Interviewer: How does an antibody grip exposed hydrophobic strands bordered by charges of both signs? That is the problem at this site on the BLUF domain of Euglena gracilis photoactivated adenylate cyclase subunit alpha.

The target is: LITLTYISQAAHPMSRLDLASIQRIAFARNESSNITGSLLYVSGLFVQTLEGPKGAVVSLYLKIRQDKRHKDVVAVFMAPIDERVYGSPLDMT

The starting Fv is: VH: EVQLVQSGAEVKKPGSSVKVSCKASGGTLSGYYVSWVRQAPGQGLEWMGGIDVTRGTTNYAQKFQGRVTITADESTSTAYMELSSLRSEDTAVYYCARQKSFLLPYMGSWGQGTLVTVSS VL: NFMLTQPHSVSESPGKTVTISCTRSSGDIEVPDVYWYQQRPGSAPTTVIYRNDKRPSGVPDRFSGSIDSSSNSASLTISGLKTEDEADYYCQSPDFSRNAYVFGGGTKLTVL

Here is the predicted structure of the unmutated complex.
Amino acid sequence: LITLTYISQAAHPMSRLDLASIQRIAFARNESSNITGSLLYVSGLFVQTLEGPKGAVVSLYLKIRQDKRHKDVVAVFMAPIDERVYGSPLDMT
Amino acid sequence: EVQLVQSGAEVKKPGSSVKVSCKASGGTLSGYYVSWVRQAPGQGLEWMGGIDVTRGTTNYAQKFQGRVTITADESTSTAYMELSSLRSEDTAVYYCARQKSFLLPYMGSWGQGTLVTVSS
Amino acid sequence: NFMLTQPHSVSESPGKTVTISCTRSSGDIEVPDVYWYQQRPGSAPTTVIYRNDKRPSGVPDRFSGSIDSSSNSASLTISGLKTEDEADYYCQSPDFSRNAYVFGGGTKLTVL
């Protein structure tokens, strides 16, 4: 298991409907890939933590970097973990 | 397009301090991060630290913690690096470089370098 | 803590292709970004690759960057080698756990 946290800049201001759509799609994708985590959107920035098997987390992160809804995606923390912190595929805050 | 112009070469005695300046011309340092990188003769590049010019927050490499002080004056678009308790091994060319932020270390503009010679 | 290891020197003939390696001693090369700098003698460094494989405006497309996760390394590749490419080349990657940047030791490229 690993944890990975990234920060990115949203490509445009995200509406409540945009965030709800992101939440729904990301929840399903994370659940199917054995990934848990959180997503924070504040002041035009995304902050996301992903927890799961290393292969799955790194693969998802590389796909996330290509998403046109944000830019300047930077992984600021990555480490092995013994236990997950998040109990669901996506905790939105 | 932005040019970083550094202060001139300095000769210093061991135990003294040096302060190198880095001024933006044709652009600004506001909203940018400035890194300081040194290079001893015949050696590689070594990151010393940097400053978020607008916020005033700094990062220092552990090797220089306690000896280096990095500051900036946003109104004059000038960053400064001061290194204290100089030793002969601090003889190097000191470069400033402008980058978008600490997290995005794309050093797109570099100063011309400042030679600091520490000799008895 | 990690180190970035580069070969001390490489050489190749004009028109050929050279690859300069940058091997990370611990941790994962493919997640933190890698940056490449060129330094000609007597000059300040310039950035030739940022964020693993991106070229700044004005850098020729014969410069390319790549990541090899199996060897935990990054590479700078210069094709169609020119005499003006003779320089020192440095890789760099951030270490955000220490709020610092790590440079490789540098590689002297000789074009013969």

Designer: Nothing here is measured in a lab: the structures are computed, and each effect is judged from the predicted interface. Numbering is sequential along each chain. Binder residues are marked VH or VL, and the rest are the target's.

At the start, VH Leu103, VH Leu104 and VL Phe96 gather around Val74, while VL Val31 meets Leu4, Val58 and Met78. Salt bridges join VH Lys100 to Asp72, VL Asp28 to Lys54, and VL Asp33 to Arg65. Each design is built on and compared with the best so far, the template.

Interviewer: Does VH p.Thr54Ser/p.Thr58Ala with VL p.Asn99Gly make a weaker binder?

Designer: No, predicted binding is about unchanged, and the template stays. These CDR-H2 and CDR-L3 positions make no lasting target contact before or after. Elsewhere, VH Lys100 loses its salt bridge and VL Glu30 leaves Val58, at no evident cost.

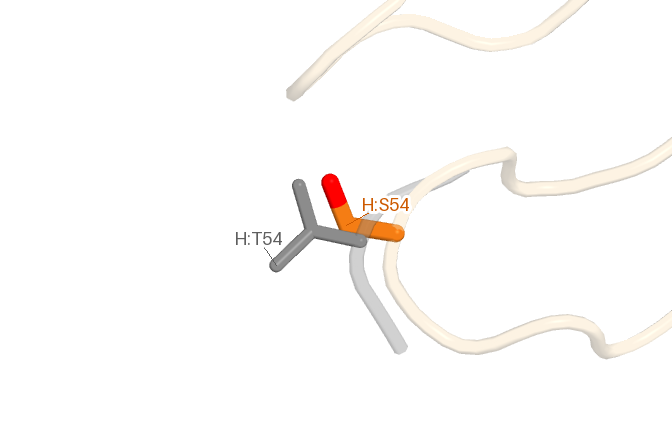
VH p.Thr54Ser is shown with the old side chain gray and the new orange, while target residues, blue in close-ups, are too distant to appear. Throughout, dashed lines are the polar contacts of just the one model drawn; the discussion ignores those that don't recur across predictions.

Interviewer: Does VH p.Lys100Thr improve binding?

Designer: No, it's predicted to be roughly neutral and isn't kept. Threonine in CDR-H3 gives up the bridge to Asp72, and VH Leu103 leaves Val74. That bridge seems dispensable, perhaps because pairing the charges barely repays the cost of taking them from water.

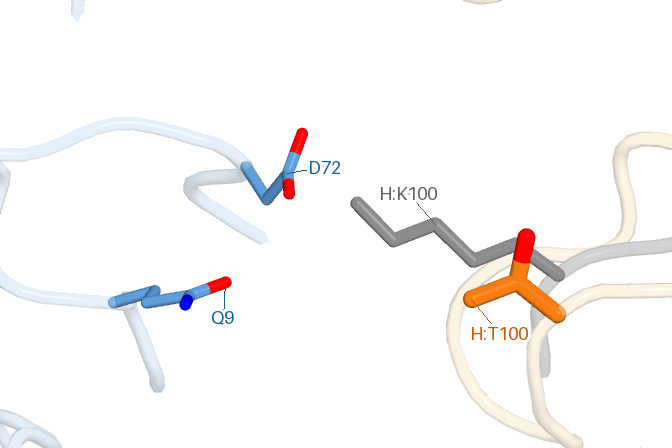
VH p.Lys100Thr appears with target Gln9 and Asp72.

Interviewer: Real talk, is VL p.Asp28Tyr/p.Phe96Tyr/p.Ala100Ser bad news for binding?

Designer: No, good news: predicted binding rises, and this becomes the template. In CDR-L1, VL Tyr28 trades a salt bridge for packing against Lys54, Met78, Ala79 and Pro80, while VL Glu30 takes over the pairing with Lys54. In CDR-L3, VL Tyr96 keeps Val74 and adds Val76, and VL position 100 stays off the target. The wider coverage plausibly helps, though this design alone can't apportion credit.

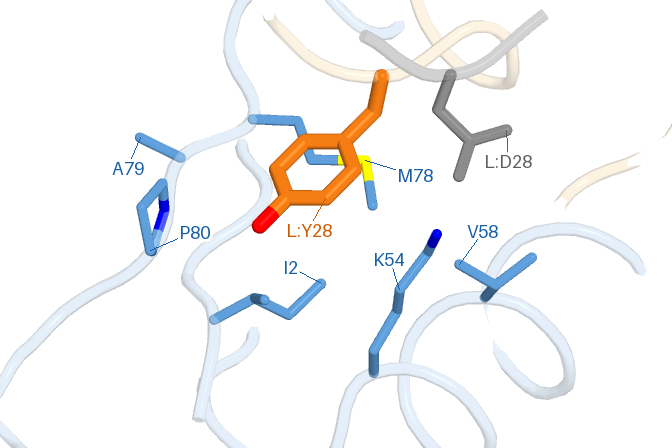
VL p.Asp28Tyr appears with target Lys54, Met78, Ala79 and Pro80.

Interviewer: Does the reversion VL p.Tyr28Asp weaken the binder?

Designer: Yes, it's predicted to be far weaker, so the template stands. Without the ring against Lys54 and Met78 through Pro80, the antibody has no reliable placement. This isolates VL Tyr28 as important in this background, but leaves no new contacts to interpret.

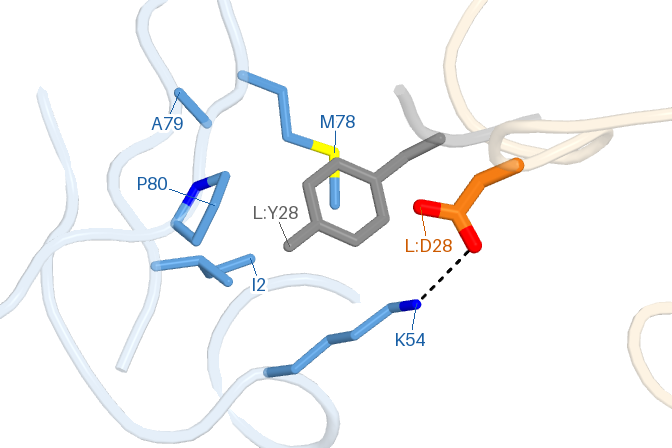
VL p.Tyr28Asp is shown beside target Ile2, Lys54 and Met78 through Pro80.

Interviewer: Does VL p.Glu30Ser improve binding?

Designer: No, it makes predicted binding worse and is dropped. Glutamate bridges to Lys54 on the target's helix, whereas the short, neutral serine holds no steady contact. VH Leu103 picks up Ile7, apparently too little to replace the charge pair.

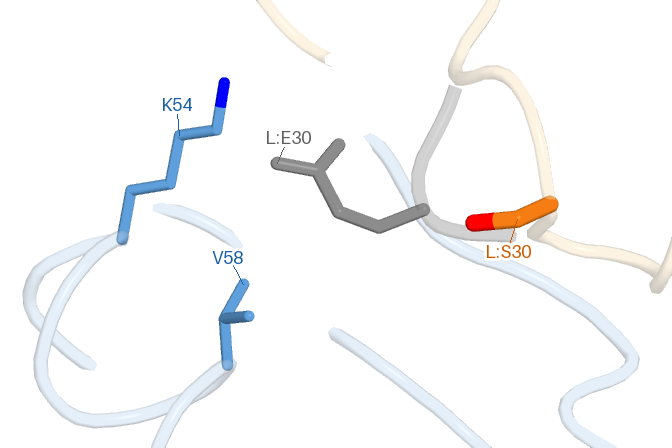
VL p.Glu30Ser appears with target Lys54 and Val58.

Interviewer: Is VL p.Tyr28Asp/p.Val34Leu bad news?

Designer: Yes, predicted binding suffers badly, and neither is kept. The tyrosine's packing is removed and the pose again becomes uncertain. VL Val34 has no stable target contact, and enlarging it brings no rescue. The aspartate alone could account for the drop.

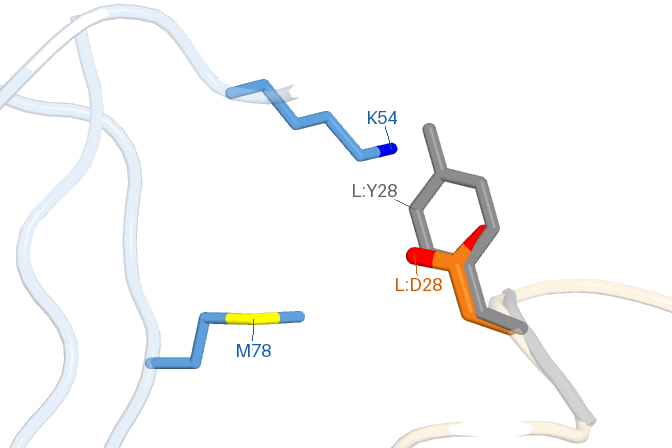
VL p.Tyr28Asp appears with target Lys54 and Met78, the old binder laid onto the new pose.

Interviewer: Does VH p.Lys100Tyr with VL p.Tyr96Val make a weaker binder?

Designer: Yes, weaker in the prediction, so the template stays. VH Tyr100 offers nothing in place of the Asp72 bridge, and VL Val96 keeps Val76 but loses Val74. VL Val31 gains Val76, but VL Tyr28 and VL Glu30 both leave Lys54. Since VH Lys100 seems dispensable, I suspect the lost ring at VL position 96, though neither change is isolated.

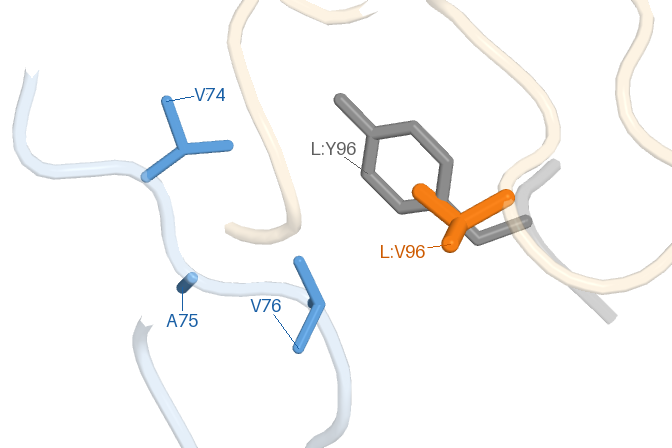
VL p.Tyr96Val appears with target Val74, Ala75 and Val76.

Interviewer: Does VL p.Tyr28Ile improve binding?

Designer: No, modelled binding worsens, and tyrosine stays. Isoleucine reaches Lys54 and Met78 but misses Ala79 and Pro80. VL Glu30 swaps its salt bridge for contact with Val58, VL Val31 shifts from Ala75 to Leu4 and Tyr61, and VL Tyr96 loses Val76. Hydrophobicity alone seems a poor replacement for the ring's shape.

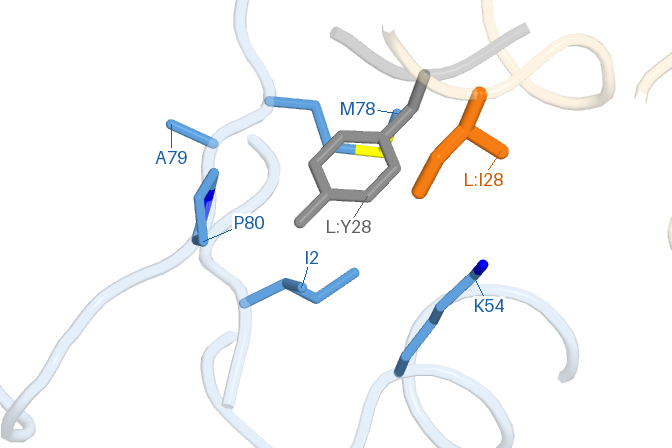
VL p.Tyr28Ile is shown beside target Lys54 and Met78 through Pro80.

Interviewer: Is VH p.Leu104Ile with VL p.Tyr96Val bad news?

Designer: Yes, predicted binding suffers slightly, and the pair is dropped. VH Ile104 rests against Asp72 and Val74 as leucine does. VL Val96 again loses Val74, and VL Glu30 its bridge. VL Val31 gains Val76 and Phe77, which may cushion the loss.

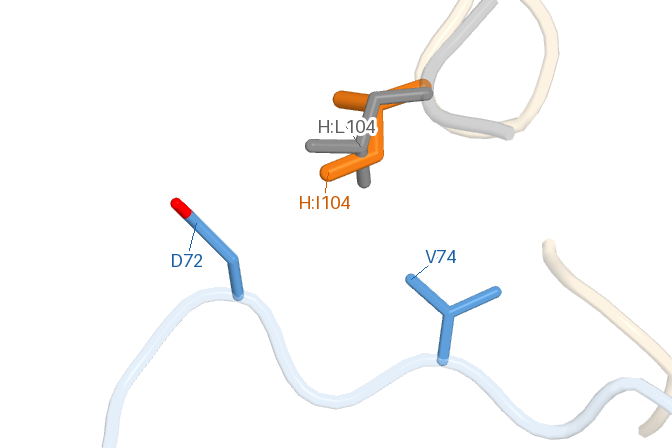
VH p.Leu104Ile appears with target Asp72 and Val74.

Interviewer: Does VH p.Leu104Met with VL p.Asp33Leu weaken the binder?

Designer: Yes, it's predicted to be far weaker, and neither carries forward. A flexible methionine replaces the leucine against Asp72 and Val74, and Arg65 loses its acidic partner. Stranding that charge near VL Arg51 could be costly, but with two substitutions and no trustworthy pose, that is conjecture.

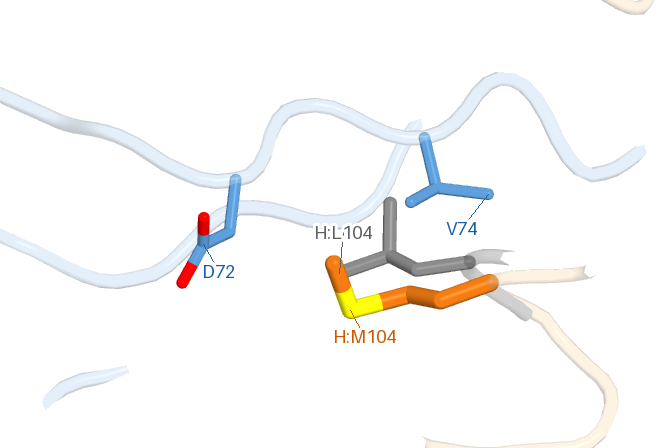
VH p.Leu104Met is shown beside target Asp72 and Val74.

Interviewer: Does VH p.Val34Ile with VL p.Tyr96Phe improve binding?

Designer: No, the computed effect is roughly neutral, so the template stands. VH position 34 stays off the target, VL Phe96 still covers Val74 and Val76, and VH Leu103 regains Val76. The ring at VL position 96 appears to matter more than its hydroxyl.

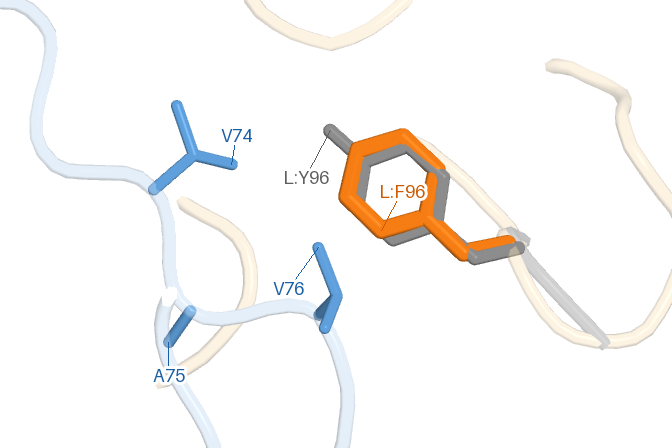
VL p.Tyr96Phe appears with target Val74, Ala75 and Val76.

Interviewer: Is VH p.Met107Phe bad news?

Designer: No, it's neutral news for predicted binding, and methionine stays. Although this position lies in CDR-H3, neither side chain engages the target consistently.

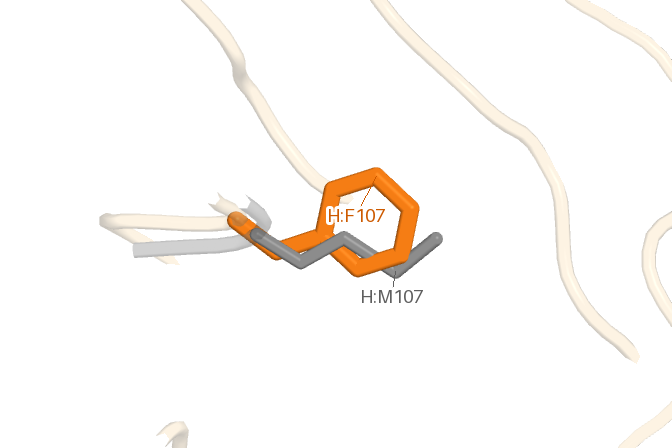
VH p.Met107Phe is shown with no target residue near enough to draw.

Interviewer: Does VH p.Tyr106Gly with VL p.Tyr28Asp/p.Tyr96Phe make a weaker binder?

Designer: Yes, slightly weaker in the model, so the template holds. VL Asp28 gives up the ring's packing but bridges to Lys54 in place of VL Glu30. VL Phe96 keeps Val74 and Val76, and VH position 106 makes no steady contact either way. Aspartate is much better tolerated here than in the other reversions, so its cost seems to depend on context. The contacts don't show why.

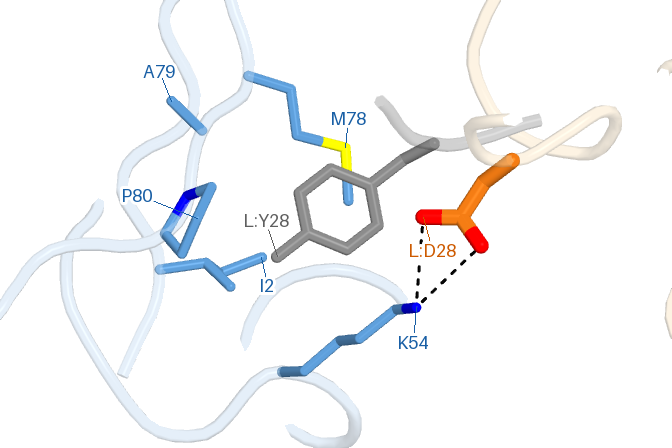
VL p.Tyr28Asp appears with target Lys54, Met78, Ala79 and Pro80.

Interviewer: Does VH p.Tyr106Ile with VL p.Pro32Phe improve binding?

Designer: Yes, predicted binding improves, and both enter the template. VL Pro32 only grazes Ala75, whereas phenylalanine lies along Ala75, Val76, Phe77 and Met78. VL Tyr28 cedes Ala79 and Pro80, and VL Val31 cedes Ala75. VH position 106 remains off the target, so burying the hydrophobic strand under a ring is the likelier cause, though it isn't isolated.

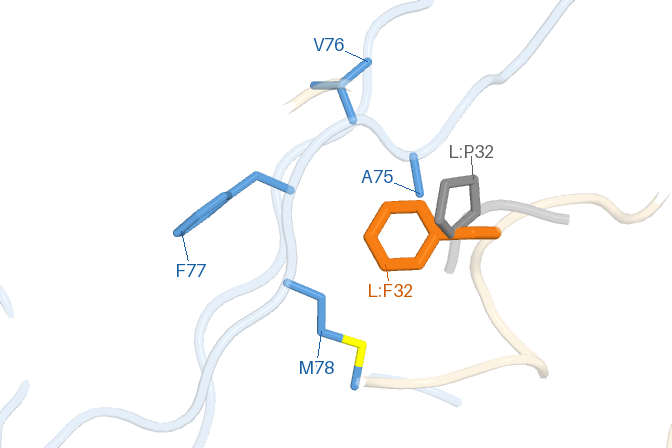
VL p.Pro32Phe is shown beside target Ala75 through Met78.

Interviewer: Is VL p.Tyr28Leu/p.Asp33Ser/p.Tyr96Phe bad news?

Designer: Yes, predicted binding suffers, and the template stays. VL Leu28 retains Lys54 and Met78, and VL Phe96 retains Val74 and Val76, but VL Ser33 merely brushes Arg65 where aspartate forms a salt bridge. A new backbone hydrogen bond between VL Glu30 and Arg65 apparently doesn't compensate. The lost charge is a plausible cause, as is the missing ring at VL position 28.

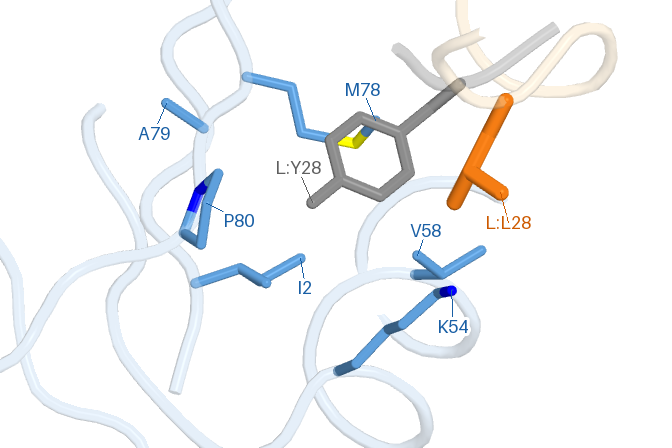
VL p.Tyr28Leu appears with target Lys54, Val58 and Met78 through Pro80.

Interviewer: Does VL p.Val31Tyr/p.Phe32Val/p.Arg51Val weaken the binder?

Designer: Yes, it's predicted to be far weaker, and none is kept. Tyrosine may crowd the spot where VL Val31 meets Leu4 and Met78, and VL Val32 has less surface to offer the strand. CDR-L2 also loses the arginine that hydrogen-bonds to Val73's backbone. No dependable pose emerges, so these explanations can't be separated.

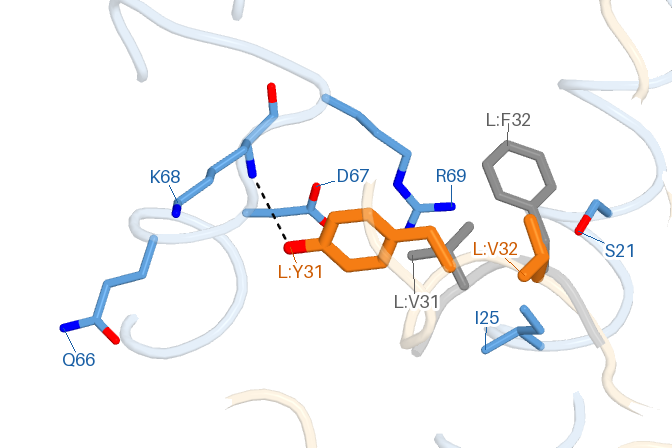
VL p.Val31Tyr/p.Phe32Val appears with target Ser21, Ile25 and Gln66 through Arg69, the old binder laid onto the new pose.

Interviewer: Does VL p.Ser97Pro improve binding?

Designer: Yes, slightly in the prediction, and it joins the template. Serine has no persistent target contact, and proline just skims Val76 and Phe77. So light a touch explains little, though proline may also stiffen CDR-L3 beside VL Tyr96.

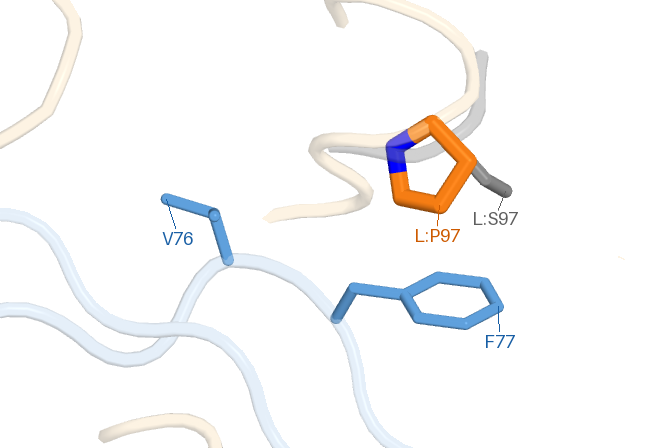
VL p.Ser97Pro appears with target Val76 and Phe77.

Interviewer: Which design is best overall?

Designer: That one, which carries VH p.Tyr106Ile and VL p.Asp28Tyr/p.Pro32Phe/p.Phe96Tyr/p.Ser97Pro/p.Ala100Ser. Its predicted binding is far better than the start's, with moderate confidence in the modelled interface.

Its sequence is: VH: EVQLVQSGAEVKKPGSSVKVSCKASGGTLSGYYVSWVRQAPGQGLEWMGGIDVTRGTTNYAQKFQGRVTITADESTSTAYMELSSLRSEDTAVYYCARQKSFLLPIMGSWGQGTLVTVSS VL: NFMLTQPHSVSESPGKTVTISCTRSSGYIEVFDVYWYQQRPGSAPTTVIYRNDKRPSGVPDRFSGSIDSSSNSASLTISGLKTEDEADYYCQSPDYPRNSYVFGGGTKLTVL

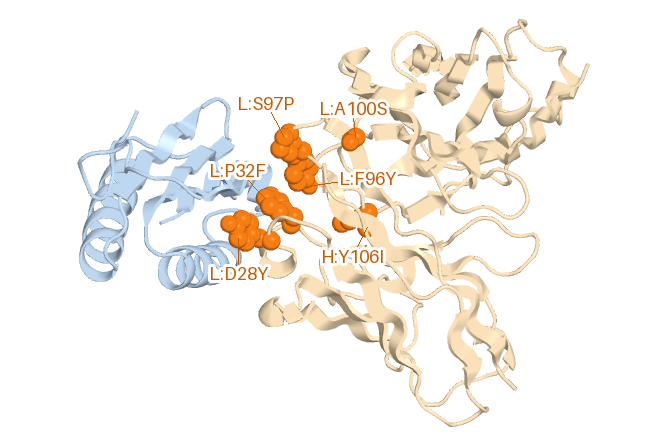
The final complex shows the target in pale blue and the binder in pale orange, with side chains that differ from the start as orange spheres.

Interviewer: So what does this target want from a binder?

Designer: The predictions favor aromatic cover along the strand from Val74 to Met78: tyrosine at VL position 28 against Lys54 and Met78, phenylalanine at VL position 32 along the middle, and either ring at VL position 96 over Val74 and Val76. Aliphatic side chains complete the patch, with VL Val31 against Leu4, Val58 and Met78, and VH Leu103 and VH Leu104 around Val74. VL Pro97 adds a little.

At the rim, they favor acids facing the helix's positive charges, VL Glu30 for Lys54 and probably VL Asp33 for Arg65. VL Arg51 supplies a hydrogen bond to the target's backbone, though its separate worth is unknown, while the VH Lys100 bridge looks optional.

They argue against replacing the interface rings with aliphatic side chains, returning VL position 28 to aspartate, or removing those acids. Bulk at VL position 31 is also suspect, though that warning, like several others, rests on substitutions made together.